Engineer: The surface our minibinder covers on this putative transposase from Gammaproteobacteria is mostly loops, with some helix and a little strand.

The target, possibly one domain of the protein, is: MHSENIAAYVGLDVHKETLAVAIAAPERLGEVRYYGTINNEAQAVRRLFQKLQGLYGNILSCYEAGPCGFGLYHQLTAMNIKCQVIAPSRIPKSPTDRIKNDHRDAISLARLLRAGELTPVWIKGEFQHTGGRY

The 78-residue starting binder is: SPGYYTEEIIQHMMNIAEVYLARNLPIMSDEELREYITEMLEEFVEVMGREEAIRRAYNTFVDNGFYRAANILLEVVQ

Structure prediction before any mutation:
């Protein structure tokens, strides 16, 4: 069950060139903070998550389905990092400062992931039948 | 570089595209849809090869009634 012993919840705001990263502490009212932004490249992702595993141990990550990131789930799963791809929950509203929106979007994902309020995209028959948890 | 992909991972990638288009197709322009499909295919081709990527994407689009997306896919791959 993914909720047992999760030490950090990681929200990723995935774009073609960049990944914005936010981390939520495991307790309900714990801090949720912007961690940083990395290049959206396989080696940068590997270095980031190796570091996060070293710092936190058991982590759960997520990102919304979008025009990129189809292989990111595979990469994270191959590293034994729990990851959920989230069904899109919103439509972009305006052309605002994209960097500020990316930070807030990553923070929102981490917070909602911890709260159990996100709807993952599943492979048919893969999801646990009890409680909707990993 | 790509690793070894299982059918389960490939199906998850197809499900991601299905869910995205189910929500967004009605509000996407043809230009936005063409861009989405082009970027999607670049990732799918890396995973399963060009012929398989096209076949799976087309069948998924048709099976879900995403006919505008299926037509644009055929335009993109020509």
């Amino acid at each position: 069950m993914h909720s047992e012993n999760i030490a950090a919840y990681v929200g990723l705001d995935v774009h073609k060139e960049t990944l914005a990263v936010a981390i939520a502490a495991p307790e309900r009212l714990g801090e949720v903070r912007y961690y940083g932004t990395i290049n959206n490249e396989a080696q940068a992702v590997r270095r980031l998550f190796q570091k996060l595993q070293g710092l936190y141990g058991n982590i759960l990550s997520c990102y919304e389905a979008g025009p990129c990131g189809f292989g990111l789930y595979h990469q994270l799963t191959a590293m034994n990092i729990k990851c959920q791809v989230i069904a899109p929950s919103r439509i972009p509203k305006s052309p605002t400062d994209r960097i500020k929106n990316d930070h807030r979007d990553a923070i929102s994902l981490a917070r909602l992931l911890r709260a159990g309020e996100l709807t993952p995209v599943w492979i048919k028959g893969e999801f646990q039948h009890t409680g909707g948890r990993y | 570089s790509p690793g070894y992909y299982t059918e389960e991972i490939i199906q998850h990638m197809m499900n991601i595209a299905e869910v995205y288009l189910a929500r967004n197709l009605p509000i996407m322009s043809d230009e936005e849809l063409r861009e989405y499909i082009t970027e999607m295919l670049e990732e799918f081709v890396e995973v399963m090869g060009r012929e398989e990527a096209i076949r799976r994407a087309y069948n998924t689009f048709v099976d879900n009634g995403f006919y505008r997306a299926a037509n644009i896919l055929l335009e993109v791959v020509q």

Analyst: All structures and binding outcomes here are computed rather than measured. Each variant is compared with the baseline, the best design up to that point.

Engineer: What happens with Y4H/M40L, in the binder's opening loop and helix 2?

Analyst: It comes out behind in the prediction, so the start remains the baseline. Neither design can be placed reliably on the target, leaving no contacts to explain the difference.

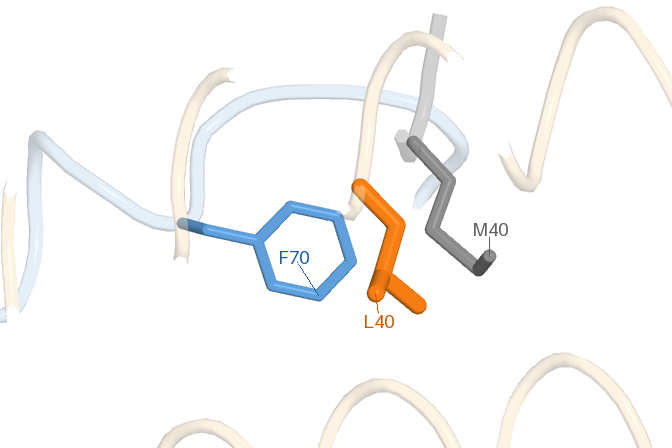
M40L is shown near target F70, with the old side chain gray, the new one orange and the target blue. Dashes in these pictures mark polar contacts in a single prediction; the text follows the consensus of the predictions, so the two can differ.

Engineer: And R23V, in helix 1?

Analyst: This substitution is predicted to be helpful and enters the baseline. The binder now has a credible pose, with V23 against target P88 and R90 and a backbone hydrogen bond to R90. A compact nonpolar side chain plausibly suits the proline ring, whereas arginine may be repelled by R90.

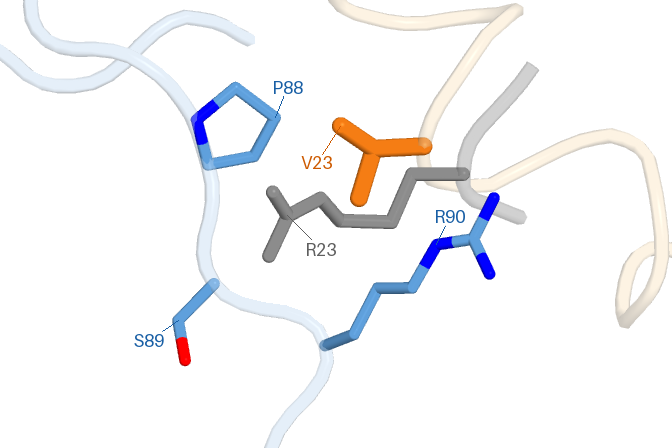
R23V is shown with target P88, S89 and R90.

Engineer: What about Y4D/I9M/E18R, spanning the opening loop and helix 1?

Analyst: Computed binding goes up, and all three carry forward. Binder position 4 trades contact with target A78 for a backbone hydrogen bond to H74, which binder Y5 now also touches. M9 keeps isoleucine's contacts with target Y73 and H74 but loses T77, while position 18 has no lasting contact either way. No single substitution can take the credit.

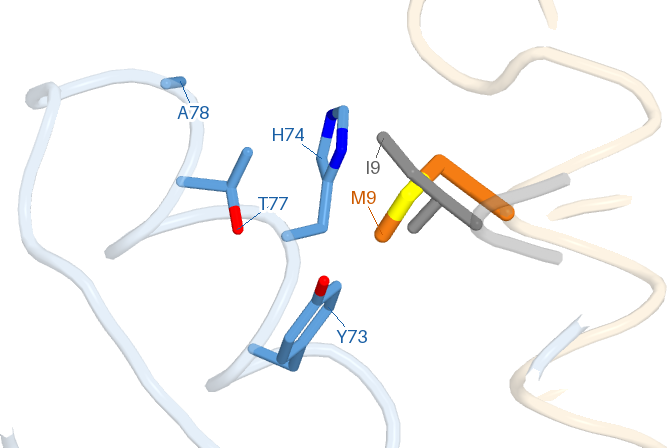
I9M is shown with target Y73, H74, T77 and A78.

Engineer: How does Y5W/M9L/E39Y fare?

Analyst: It is predicted to destabilize the complex and is dropped. W5 adds target T77 to its H74 contact, L9 loses target Y73, and Y39 in helix 2 rests against target K16, which glutamate only grazes. The pose shifts, and binder Y20 meets target P67. The larger rings may force a poorer overall fit.

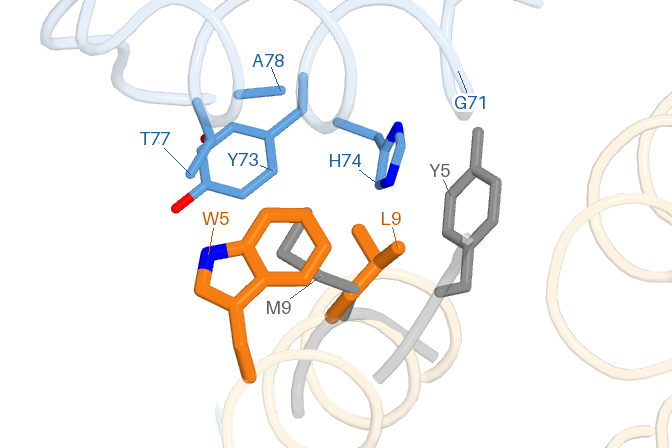
M9L and Y5W are shown with target G71, Y73, H74, T77 and A78.

Engineer: What does E42R/F66Y do, in helix 2 and a later loop?

Analyst: The pair is predicted to be harmless but no improvement, so the baseline stands. Binder E42 only brushes target K16, and R42 puts a like charge beside it. Meanwhile binder E39 forms a salt bridge with K16 and binder E43 meets target G69, perhaps offsetting the repulsion. Neither ring at 66 holds a target contact.

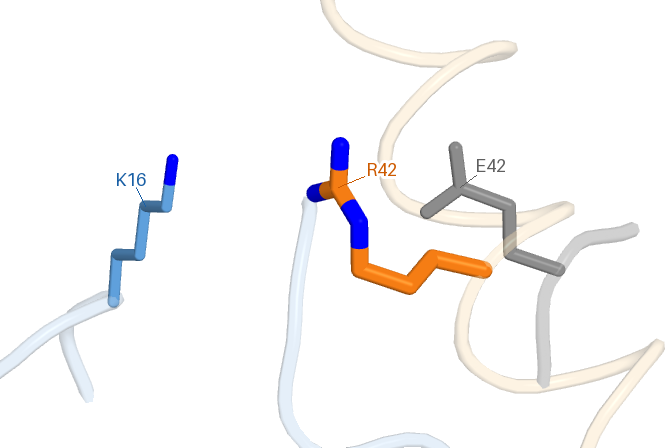
E42R is shown beside target K16.

Engineer: And D4Y/F66Y, both in loops?

Analyst: It comes out ahead in the prediction and becomes the baseline. The contacts do not explain why. Neither tyrosine steadily touches the target, position 4 loses its hydrogen bond to target H74, binder M9 leaves target Y73, and binder E43 loses a hydrogen bond to target G71.

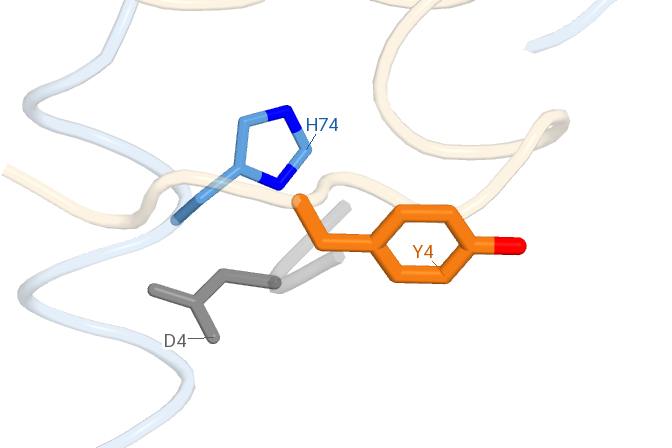
D4Y is shown near target H74.

Engineer: What about N24Y, in helix 1?

Analyst: Computed binding is about level, and the baseline keeps asparagine. N24 skims target P88 and R90, whereas the tyrosine lies against both and reaches I99. Binder Q11, Y36 and E43 also gain contacts with target W122, F70 and G71, respectively. More contact does not necessarily improve a prediction.

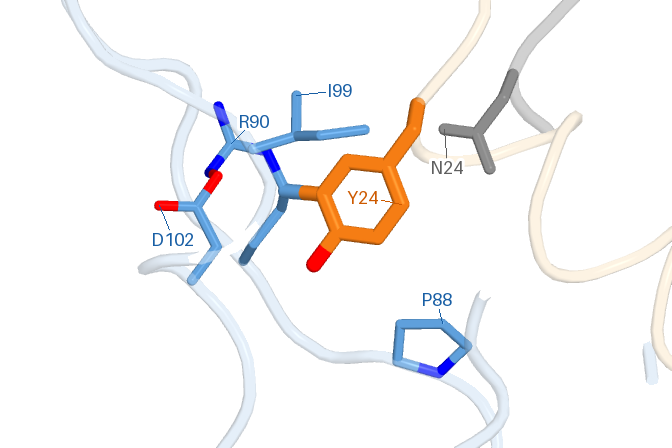
N24Y is shown with target P88, R90, I99 and D102.

Engineer: How about M13R/N15F/I16M, in the middle of helix 1?

Analyst: It is predicted to be very harmful and is discarded. In the baseline, M13 touches target F70, I16 fits against target A65, F70 and V85, and N15 touches target V121 and hydrogen-bonds to the W122 backbone. The variant has no dependable pose. Placing charge on a hydrophobic patch, removing a polar partner or reshaping a snug side chain could each contribute.

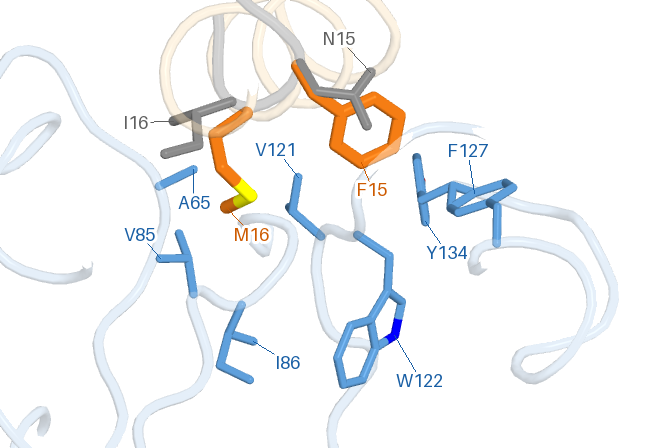
I16M and N15F are laid onto the baseline pose near target A65, V85, V121 and W122.

Engineer: What follows from Y20H/Y36I, in helices 1 and 2?

Analyst: Computed binding goes down, so both tyrosines stay. Y20 covers target A65 and G66; histidine instead hydrogen-bonds to the A65 backbone and touches G66 and P67. I36 keeps target P67 but loses G66, and neighboring contacts rearrange. Broad rings may cover this loop of small residues better.

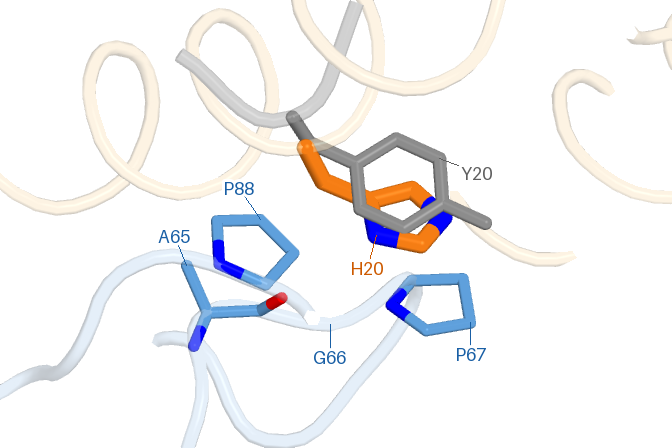
Y20H is shown with target A65, G66, P67 and P88.

Engineer: And E39D/E42Q, both in helix 2?

Analyst: The prediction hardly moves, and the baseline is unchanged. Q42 gives up the salt bridge to target K16, but D39 takes it over while still touching target P67. An acid at either position may be enough for that lysine.

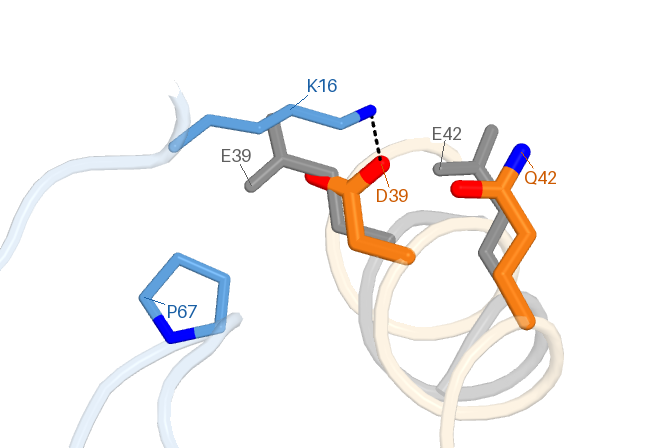
E39D and E42Q are shown with target K16 and P67.

Engineer: What happens when Y4D/N24Y are combined?

Analyst: Together they are predicted to stabilize the complex, and both are kept. Y24 again lies against target P88, R90 and I99, while position 4 has no persistent contact before or after. Binder H12 moves from target I123 to W122, and binder N15 switches its hydrogen bond from the target's W122 backbone to V121's. Since N24Y alone is neutral on the same baseline, D4 appears to help in this setting, perhaps indirectly.

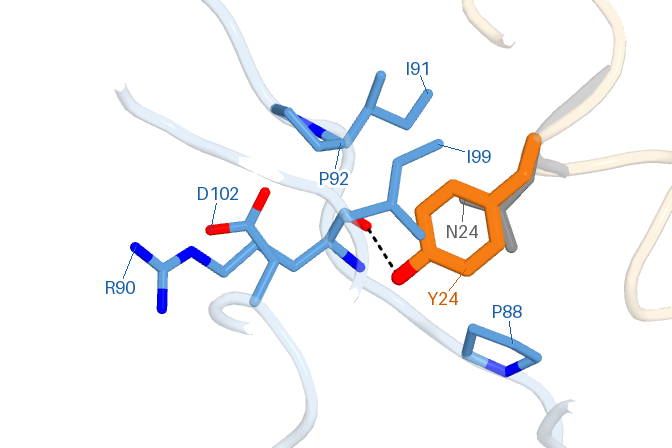
N24Y is shown near target P88, R90 and I99, with the old binder laid onto the new pose.

Engineer: What does E8M do, early in helix 1?

Analyst: It is predicted to be harmful, so glutamate stays. E8 lies along target W122 and K124 and forms a salt bridge with the lysine, whereas methionine merely grazes target I123. Binder H12 gains target H74, but binder Y5 loses it and N15 loses its hydrogen bond. The missing charge pair is a likely cause.

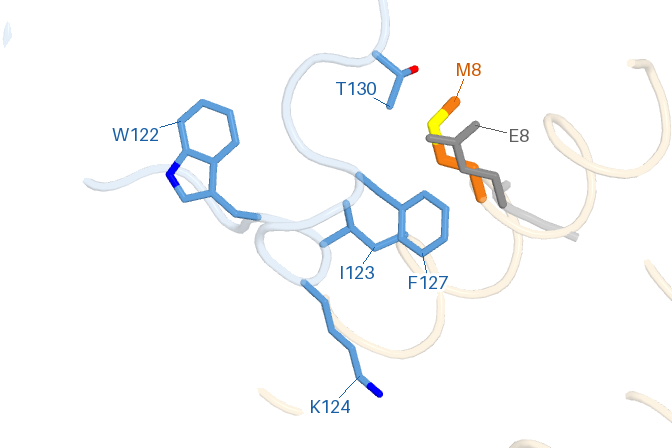
E8M is shown with target W122, I123 and K124.

Engineer: And L25E, at the other end of that helix?

Analyst: This variant falls behind in the prediction and is set aside. Neither side chain keeps a target contact, yet binder H12 loses target W122 and binder N15 loses its hydrogen bond to target V121. The effect looks indirect; leucine may support the binder's own fold.

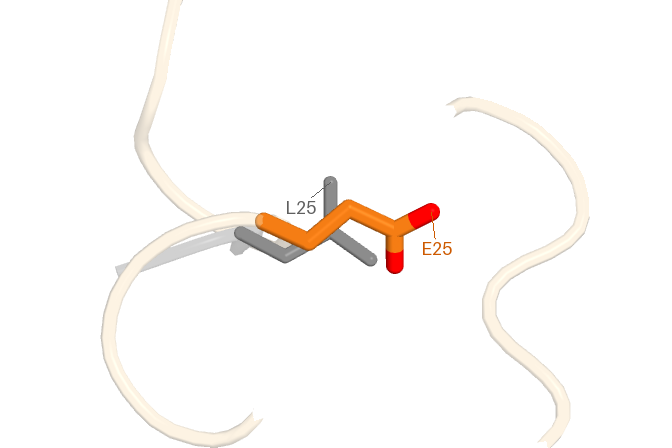
L25E is shown with the old binder laid onto the new pose and no target residue close enough to draw.

Engineer: How does Y24E/I27Y fare, in helix 1 and the following loop?

Analyst: Computed binding drops, and the baseline holds. E24 forms a salt bridge with target R90 but gives up the ring's packing against P88, R90 and I99. Binder position 27 also leaves I99, for R90. The new charge pair probably cannot repay the lost nonpolar coverage, though the substitutions are not separated.

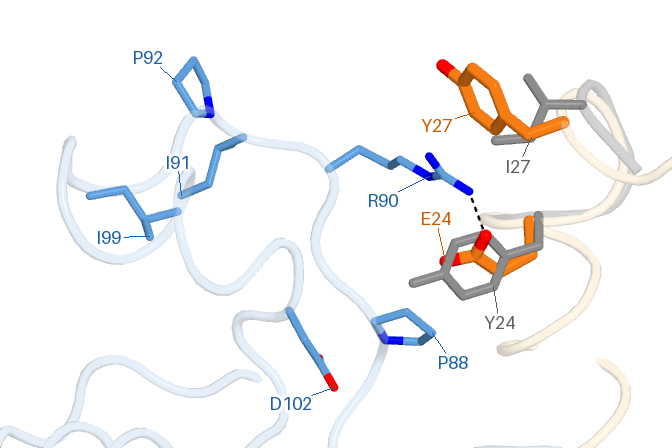
Y24E and I27Y are shown with target P88, R90, P92 and I99.

Engineer: What about M13V/N15W/E43Y, across helices 1 and 2?

Analyst: It comes out far behind in the prediction and is not kept. No reliable placement remains. In the baseline, M13 touches target F70, N15 bonds to the target's V121 backbone, and E43 nestles against target C68 and F70 while hydrogen-bonding to the backbone of G69, F70 and G71. Bulky rings probably cannot reproduce those polar fits, and valine may fall short of F70.

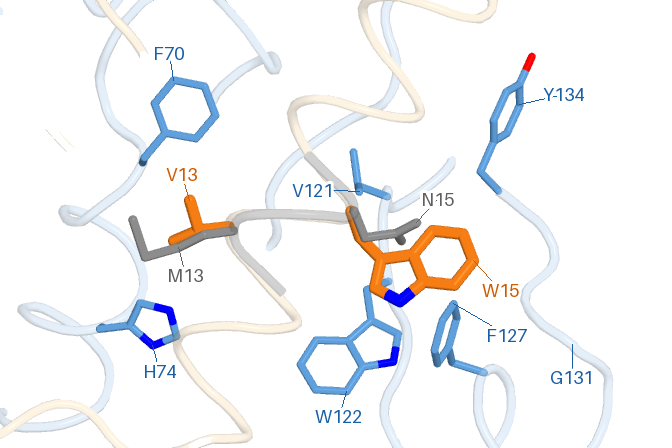
N15W and M13V are laid onto the baseline pose near target F70, H74, V121 and W122.

Engineer: And E32F/E43M, both in helix 2?

Analyst: The pair is predicted to destabilize the complex severely, so both glutamates stay. Again the pose becomes uncertain. Binder E32 only skims target R98, making E43 the likelier source of the loss, since methionine cannot replace a carboxylate's hydrogen bonds to backbone amides. That remains an inference, because E43 never changes alone.

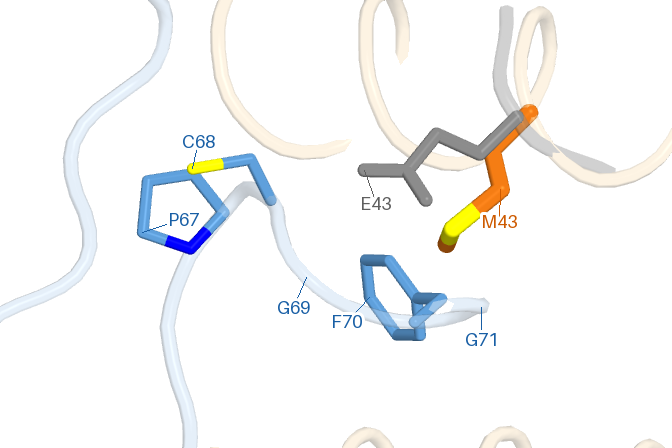
E43M is laid onto the baseline pose beside target P67, C68, G69, F70 and G71.

Engineer: Which design is best overall?

Analyst: The one carrying Y4D/I9M/E18R/R23V/N24Y/F66Y. It comes out far ahead of the start in the prediction, with a confidently modelled interface.

Its sequence is: SPGDYTEEMIQHMMNIARVYLAVYLPIMSDEELREYITEMLEEFVEVMGREEAIRRAYNTFVDNGYYRAANILLEVVQ

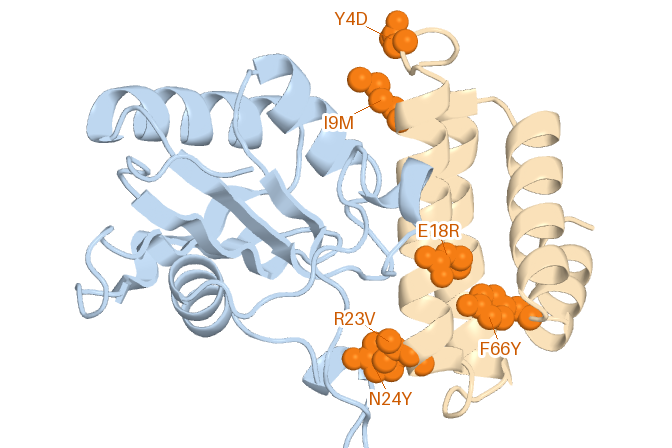
The final complex shows the target pale blue, the binder pale orange and the side chains that differ from the start as orange spheres.

Engineer: What does this target want from a binder?

Analyst: The predictions favor a hydrophobic center around target F70, supplied by binder M13, I16, Y36, M40 and F44. Beside it, they favor tyrosines at binder 20 and 36 over the target's A65 to P67 loop. Compact V23, aromatic Y24 and aliphatic I27 and M28 cover the target's P88 and I99 patch, while binder Y5 and M9 meet target H74.

The favored polar groups are a glutamate at binder 43 facing the target's G69 to G71 backbone, a small hydrogen-bonding side chain at 15 by target V121, an acid at 8 for target K124, and probably an acid at 39 or 42 for target K16.

The predictions argue against arginine at binder 23, methionine in place of E8, and glutamate in place of L25, even though that leucine has no steady target contact. With less certainty, because the substitutions come in groups, they also disfavor charge in the hydrophobic center, bulky or nonpolar replacements at 15 and 43, and trading the ring at 24 for a salt bridge.